# Minibinder substitutions against a DUF1540 protein from Nocardia ignorata

The site on this target, a DUF1540 domain-containing protein from Nocardia ignorata, is built from loops that mix tyrosines and aliphatic side chains with polar groups and glycines. A helical binder of 65 residues has to cover the greasy parts without leaving polar atoms buried and unpaired. All structures here are computed, as is every verdict on whether a substitution strengthens, weakens or preserves binding; nothing is measured.

Target sequence: MAGLVFKCTVSDCSYNHDGCHAYAINVADNNGSADCGTFIPLSIKGGLDTVTSMVGACQRADCLHNRHLECAASDTHVGPGEGEHTARCLTYSAR

Starting binder: SFIELIRKILRVAKRIDKKSGSFFILNAHYKKGASEETLAFAIIDLSKRYPKKFKRVMKEVEKEN

Structure prediction before any mutation:
């Protein structure tokens, strides 16, 4: 399945409990960074227990894997962003 | 507007679902100024995780028009 969020190492995200359980993530453009716009660090965990998330939309149209604002990569990885309390798509690759 | 819809959903949910955290994540995204894509995906999460509560909230939202 294309766009699957295979791994997320951002442990303080409310959707992350043994992987990302959001229905889908949005990858946003943040000053050249491909940020996970779905990141949310609450004291509670949420999402859908039986779902492994996927990239539902990607605003980084310059990414090698972007096809029509969606992700064609087979597996994606999300990790800490460059700033405090941020997360980013580590699979992003500029053309 | 979609943002006005989210605002109505959260207002109704606060009235109907006072004790539970069912809508906390949606509220947090809204307060953070999340994109419409993020809000849409959060709505889908909520509709699947709490289908009965979500249906009741949406029914009340429709009445406030």
């Amino acid at each position: 399945m294309a766009g699957l969020v295979f791994k997320c190492t951002v442990s303080d995200c409310s959707y992350n409990h043994d992987g990302c359980h959001a229905y889908a993530i949005n990858v946003a453009d943040n000053n050249g960074s491909a940020d996970c716009g779905t990141f949310i660090p609450l004291s509670i965990k949420g999402g859908l227990d039986t779902v492994t998330s996927m990239v539902g939309a990607c605003q980084r149209a310059d990414c090698l894997h972007n096809r029509h604002l969606e992700c064609a990569a087979s597996d994606t990885h999300v990790g800490p962003g460059e700033g405090e309390h941020t997360a980013r798509c580590l699979t992003y690759s500029a053309r | 507007s979609f943002i006005e819809l989210i605002r109505k959903i959260l207002r109704v949910a606060k009235r109907i679902d006072k004790k539970s955290g069912s809508f906390f994540i949606l509220n947090a995204h809204y307060k953070k100024g999340a994109s419409e894509e993020t809000l849409a995906f959060a709505i889908i999460d909520l509709s699947k995780r709490y289908p009965k509560k979500f249906k009741r909230v949406m029914k009340e939202v429709e009445k406030e028009n």

The binder meets the site mainly through helices 2 and 3. Each variant is built on and compared with the working design, the best sequence up to that point. Residues belong to the binder unless marked as the target's.

## H29I and I44R

The model predicts much weaker binding for H29I with I44R. In the working design, H29 on helix 2 hydrogen-bonds to target Y15 and rests against target T38 and I40, while I44 on helix 3 lies against target Y23. Isoleucine cannot make that hydrogen bond, and arginine brings charge to a nonpolar contact. The variant has no reliable pose, and either substitution could be responsible.

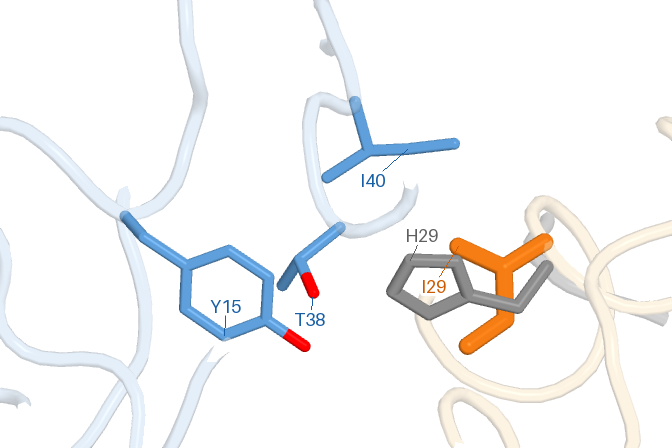
H29I overlaid on the earlier pose near target Y15, T38 and I40, with the old side chain gray, the new one orange and target residues blue. Only one of the repeated predictions is pictured each time, with dashes for its possible hydrogen bonds; only those that persist from model to model count as bonds in the text.

## S35H and A42Y

The sequence containing S35H and A42Y is expected to bind far more loosely. S35, in a loop, hydrogen-bonds to target N26, and A42 on helix 3 only grazes target Y15. Both replacements are much larger, so crowding is plausible, but the model cannot place this variant with confidence.

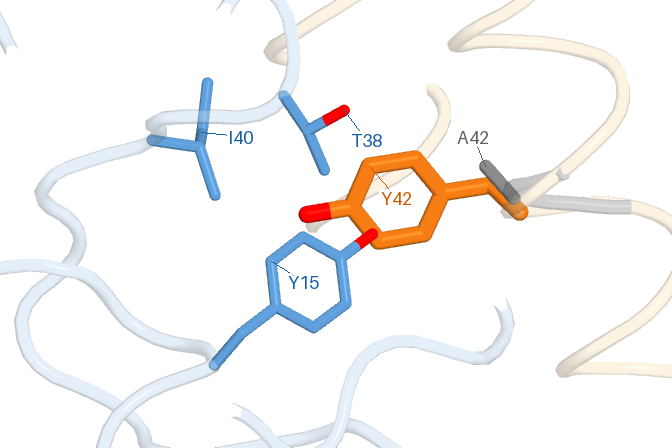
A42Y overlaid on the earlier pose, with target Y15, T38 and I40.

## I44F

If the binder acquires I44F, the complex is predicted to be less stable. A phenyl ring might in principle stack on target Y23, yet no dependable pose emerges. Hydrophobicity alone does not appear to replace the fit of isoleucine.

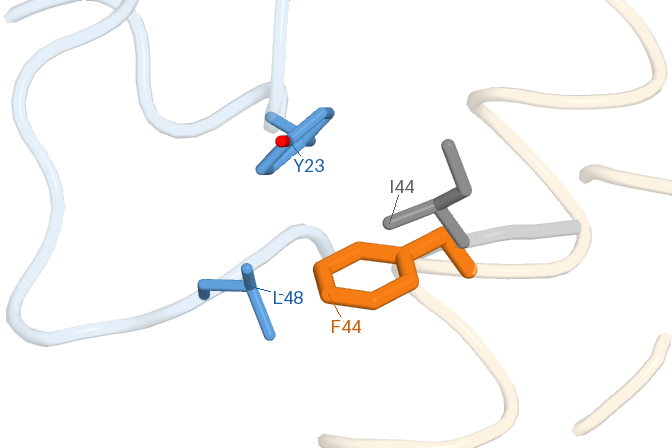
I44F with target Y23 and L48.

## T38D

The T38D complex is modelled as less tight than that of the working design. T38 on helix 3 lightly touches target N26, G37 and T38. The variant's pose is uncertain, but a carboxylate may be costly to desolvate beside these uncharged residues.

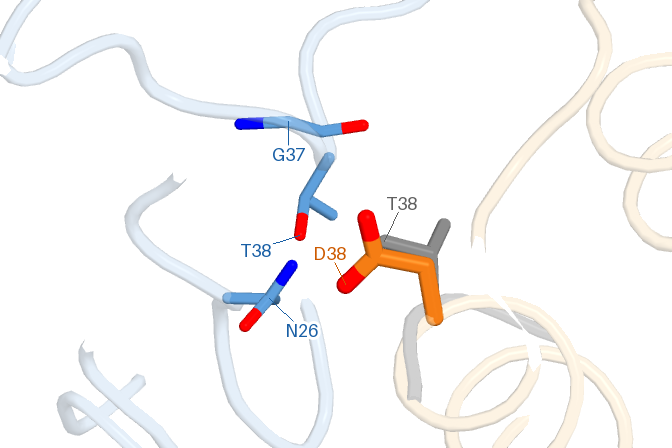
T38D overlaid on the earlier pose, with target N26, G37 and T38.

## H29Y

H29Y is predicted to be highly detrimental to binding. Tyrosine keeps a ring and a hydrogen-bonding group, but reaches farther than histidine. With no trustworthy pose to inspect, one can only infer that it fits poorly among target Y15, T38 and I40.

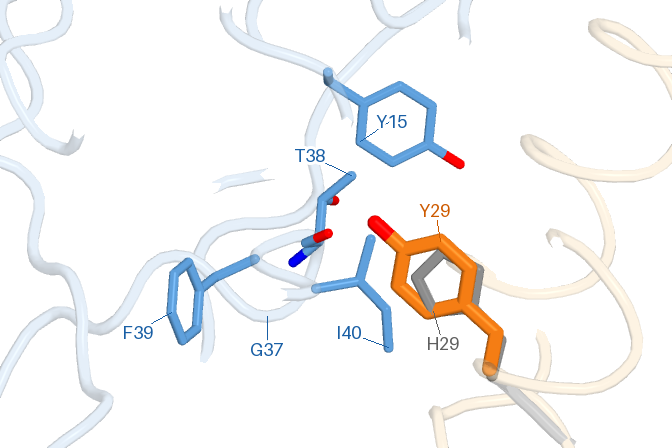
H29Y overlaid on the earlier pose, with target Y15, G37, T38, F39 and I40.

## F41G

For F41G, the model reports severely impaired binding. F41 on helix 3 covers target A24, I25 and G56. Glycine removes that nonpolar surface and tends to destabilize helices, and either effect could explain why no convincing pose remains.

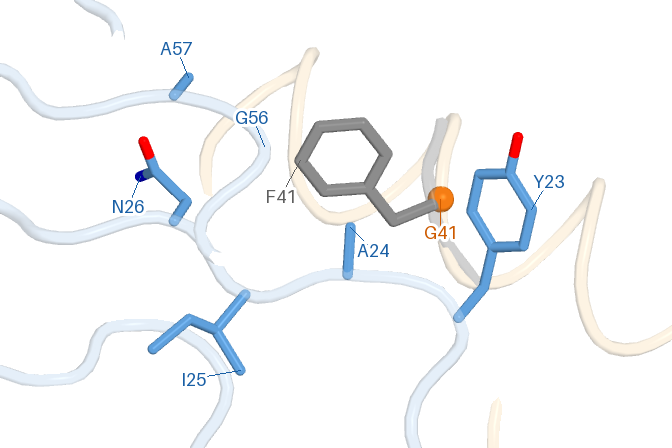
F41G overlaid on the earlier pose, with target Y23, A24, I25, N26, G56 and A57.

## I44N

The sequence carrying I44N is computed to bind much more loosely, and its placement is unreliable. Asparagine is close to isoleucine in size but offers target Y23 a polar amide. Together with I44F, this suggests that position 44 needs both nonpolar character and a compact shape.

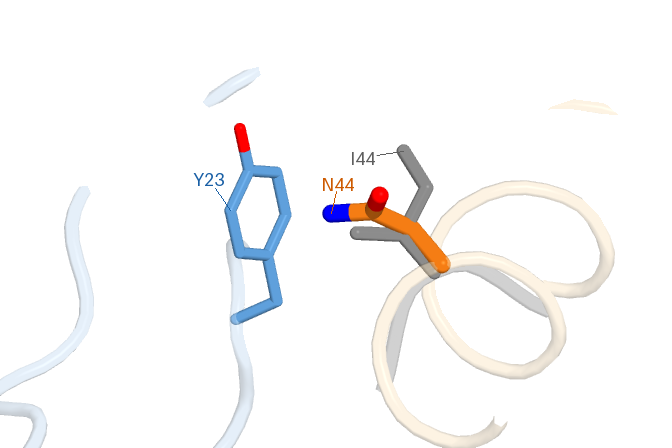
I44N overlaid on the earlier pose, with target Y23.

## H29Q and T38H

With H29Q and T38H, the complex is expected to be far less stable. Glutamine can hydrogen-bond but lacks the ring that H29 sets against target T38 and I40, while histidine at 38 adds bulk near target G37. No pose is well supported, and the two effects cannot be separated.

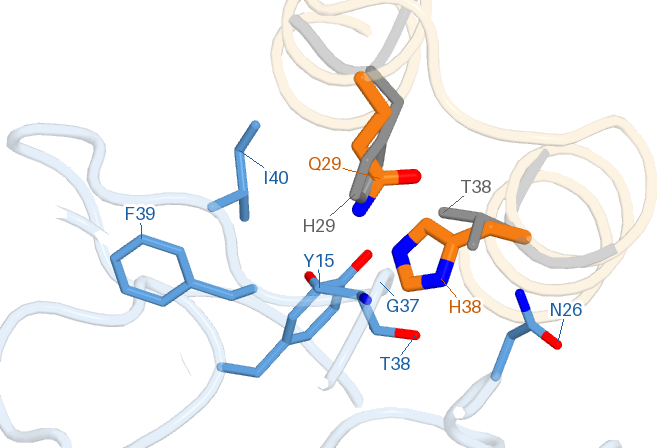
H29Q and T38H overlaid on the earlier pose, with target Y15, N26, G37, T38, F39 and I40.

## R49H

The R49H variant is predicted to bind less tightly than the working design. R49 on helix 3 forms a salt bridge with target D49 and a hydrogen bond to the backbone of target G47. Histidine is shorter and mostly neutral, so it probably sustains neither, though the pose is too uncertain to tell.

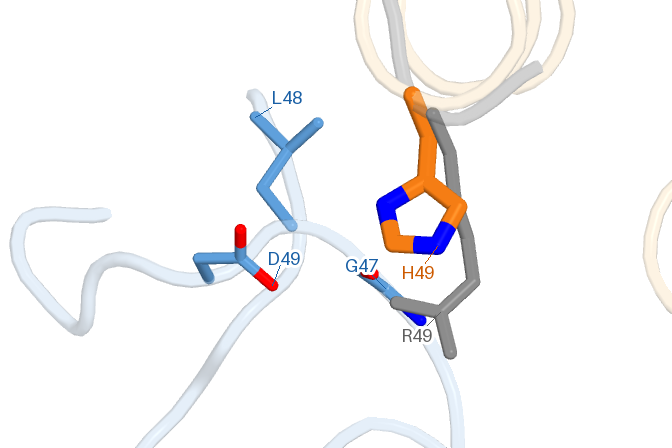
R49H with target G47, L48 and D49.

## F24Q and D45S

Together, F24Q and D45S are predicted to benefit binding. On helix 2, Q24 lies against target I44 just as F24 does. On helix 3, D45 hydrogen-bonds to the backbone of target Y23 and presses on target Y23 and L48, whereas S45 only brushes these and target G47. Elsewhere, I25 gains contact with target I44, and R49 with target L48.

Removing a charge beside nonpolar side chains may outweigh the lost hydrogen bond, but neither substitution is tested alone. Both enter the working design.

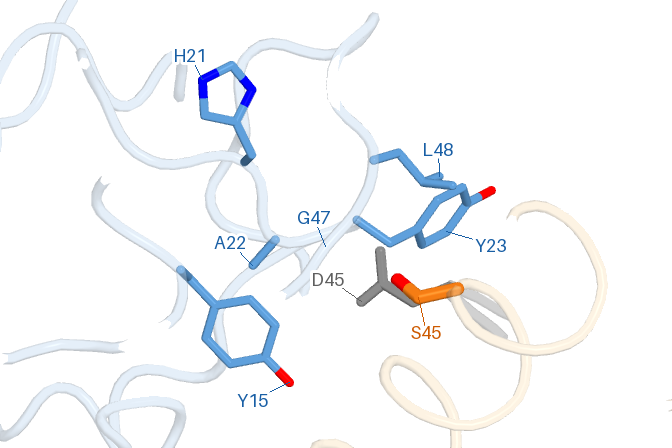
D45S with target Y15, H21, A22, Y23, G47 and L48.

## V57K

The model indicates improved binding for V57K. Position 57, on helix 4, has no steady target contact as either valine or lysine, so any effect is presumably indirect. I25 exchanges target I44 for target S14, T38 hydrogen-bonds to the backbone of target G37, and S45 settles against target L48. The contacts do not explain how lysine brings this about. K57 is carried forward.

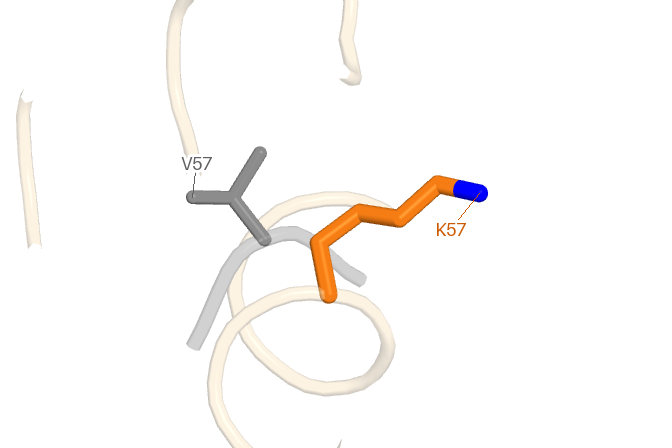
V57K with the old binder overlaid on the new pose and no target residue close enough to draw.

## I44V

The sequence containing I44V is expected to bind with about the same tightness. Valine still meets target Y23, and it shares the branched, aliphatic character that arginine, phenylalanine and asparagine lack. The extra carbon of isoleucine seems dispensable, though the working design retains I44.

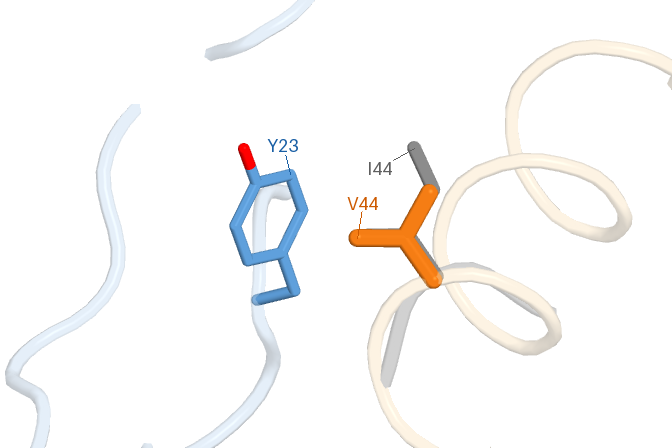
I44V with target Y23.

## K32I

Adding K32I is predicted to make the complex more stable. K32 on helix 2, hydrogen-bonded to the backbone of target F39 in the starting design, by now only skims target I40 and P41. I32 likewise just touches target I40, while binder T38 gains packing and a hydrogen bond with target T38. An uncharged side chain may suit this nonpolar edge, or the gain may come from a shift in seating. I32 joins the working design.

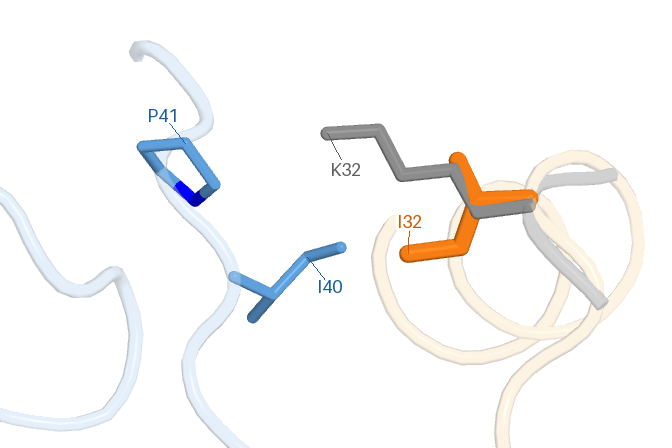
K32I with target I40 and P41.

## T38E

The T38E complex is computed to be far weaker than that of the working design, and it has no credible pose. Glutamate replaces the hydroxyl and methyl groups of the threonine that now pairs with target T38. As with T38D, a charged side chain seems ill suited to this neutral patch.

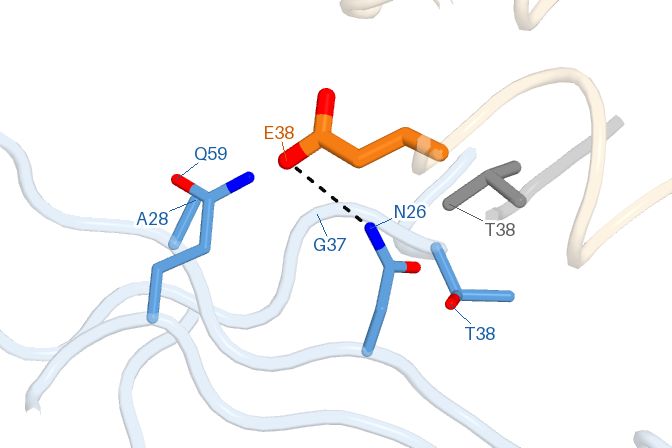
T38E with target N26, A28, G37, T38 and Q59.

## A28M

A28M is predicted to be strongly detrimental. On helix 2, methionine contacts target I40 and L42 just as alanine does, but binder T38 loses its hydrogen bond and packing with target T38. The longer side chain probably props the surfaces apart without reaching any new partner.

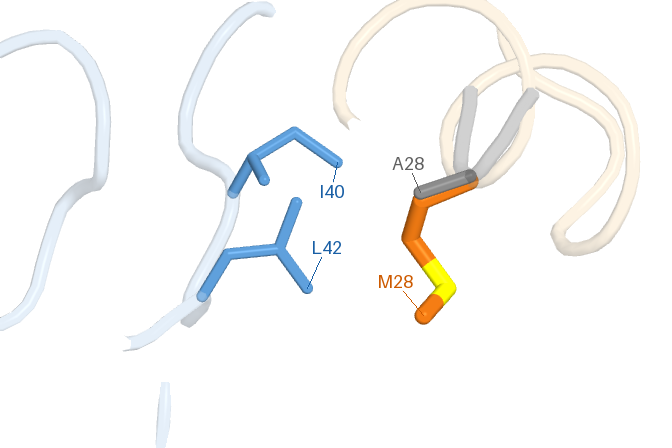
A28M with target I40 and L42.

## A28L and I32L

The model forecasts greatly impaired binding for A28L with I32L. Leucine enlarges the side chain facing target I40 and L42 at position 28, and moves the branch point near target I40 at 32. The pose is unresolved. Crowding at 28 would agree with A28M, although I32L may also contribute.

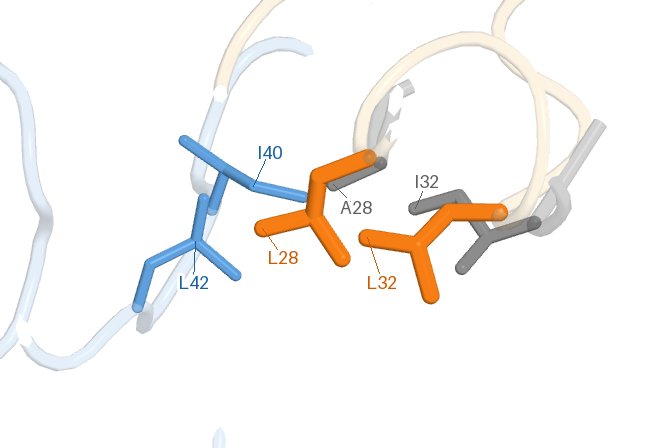
A28L and I32L overlaid on the earlier pose, with target I40 and L42.

## E37R and F41L

The sequence with E37R and F41L is expected to bind far more loosely. On helix 3, R37 keeps the contact that E37 makes with target N26 but loses target A57. L41 still meets target A24, I25 and N26, yet misses target Y23 and G56, which F41 now reaches.

I25 picks up target I40, but H29 loses its packing on target T38, and the hydrogen bonds from S35 to target N26 and from T38 to target T38 disappear. The smaller side chain at 41, the charge reversal at 37, or both may unseat the binder.

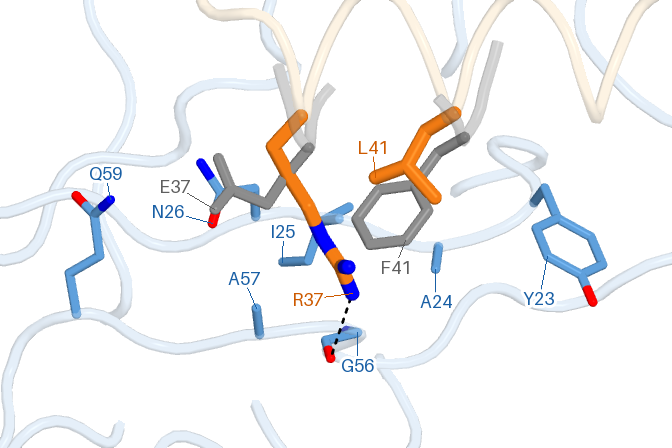
E37R and F41L with target Y23, A24, I25, N26, G56, A57 and Q59.

## Q24W

With Q24W, the complex is predicted to be much less stable, and the model finds no secure pose. Both glutamine and phenylalanine can lie against target I44, so the larger indole may exceed the available room.

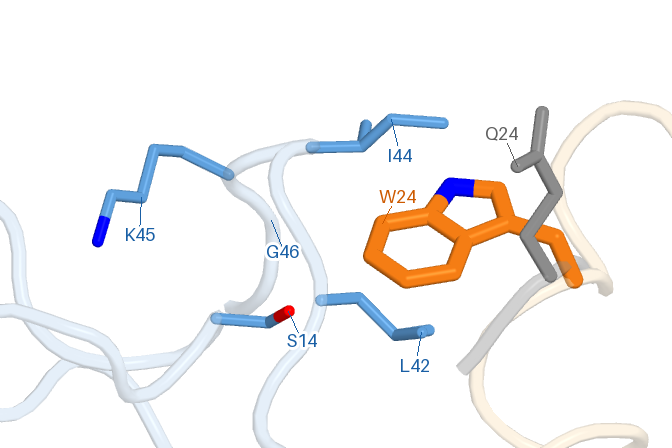
Q24W with target S14, L42, I44, K45 and G46.

## The resulting design

The best design carries F24Q, K32I, D45S and V57K. It is predicted to bind far better than the starting binder, and its interface is modelled with confidence.

Final binder: SFIELIRKILRVAKRIDKKSGSFQILNAHYKIGASEETLAFAIISLSKRYPKKFKRKMKEVEKEN

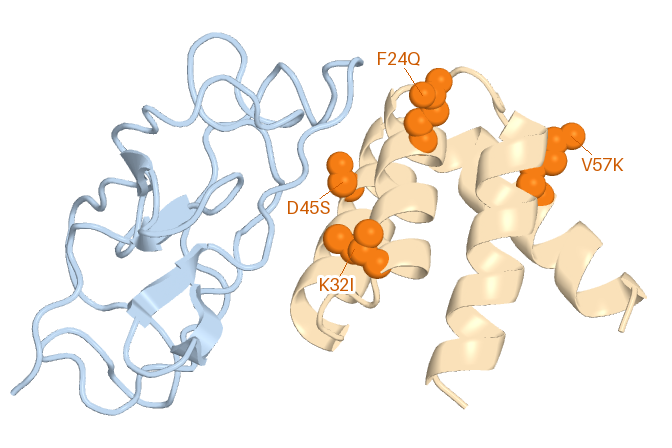
The final complex, with the target pale blue, the binder pale orange and side chains that differ from the start as orange spheres.

## What this target wants

On helix 3, the predictions favor a broad ring at 41, where phenylalanine spans target Y23 through N26 and G56, and a compact aliphatic residue, isoleucine or valine, at 44 against target Y23. They also favor small polar partners: T38 for target T38, and the loop residue S35 for target N26. Arginine outperforms histidine at 49 in the starting design; in the final model it joins S45 and K48 around target L48.

On helix 2, they favor histidine at 29 to hydrogen-bond with target Y15, alanine at 28 against target I40 and L42, and isoleucine over lysine at 32. I25 contacts target S14, Y15 and G46 but is never varied. Q24 and S45 are supported only as a pair, and K57 appears to help from outside the interface.

The predictions argue against added bulk at 28, tryptophan at 24, tyrosine at 29, acidic residues at 38, glycine at 41, and polar or aromatic side chains at 44. None of the predicted gains comes from a larger hydrophobic side chain, which suggests that close fit matters more on these loops than extra greasy surface.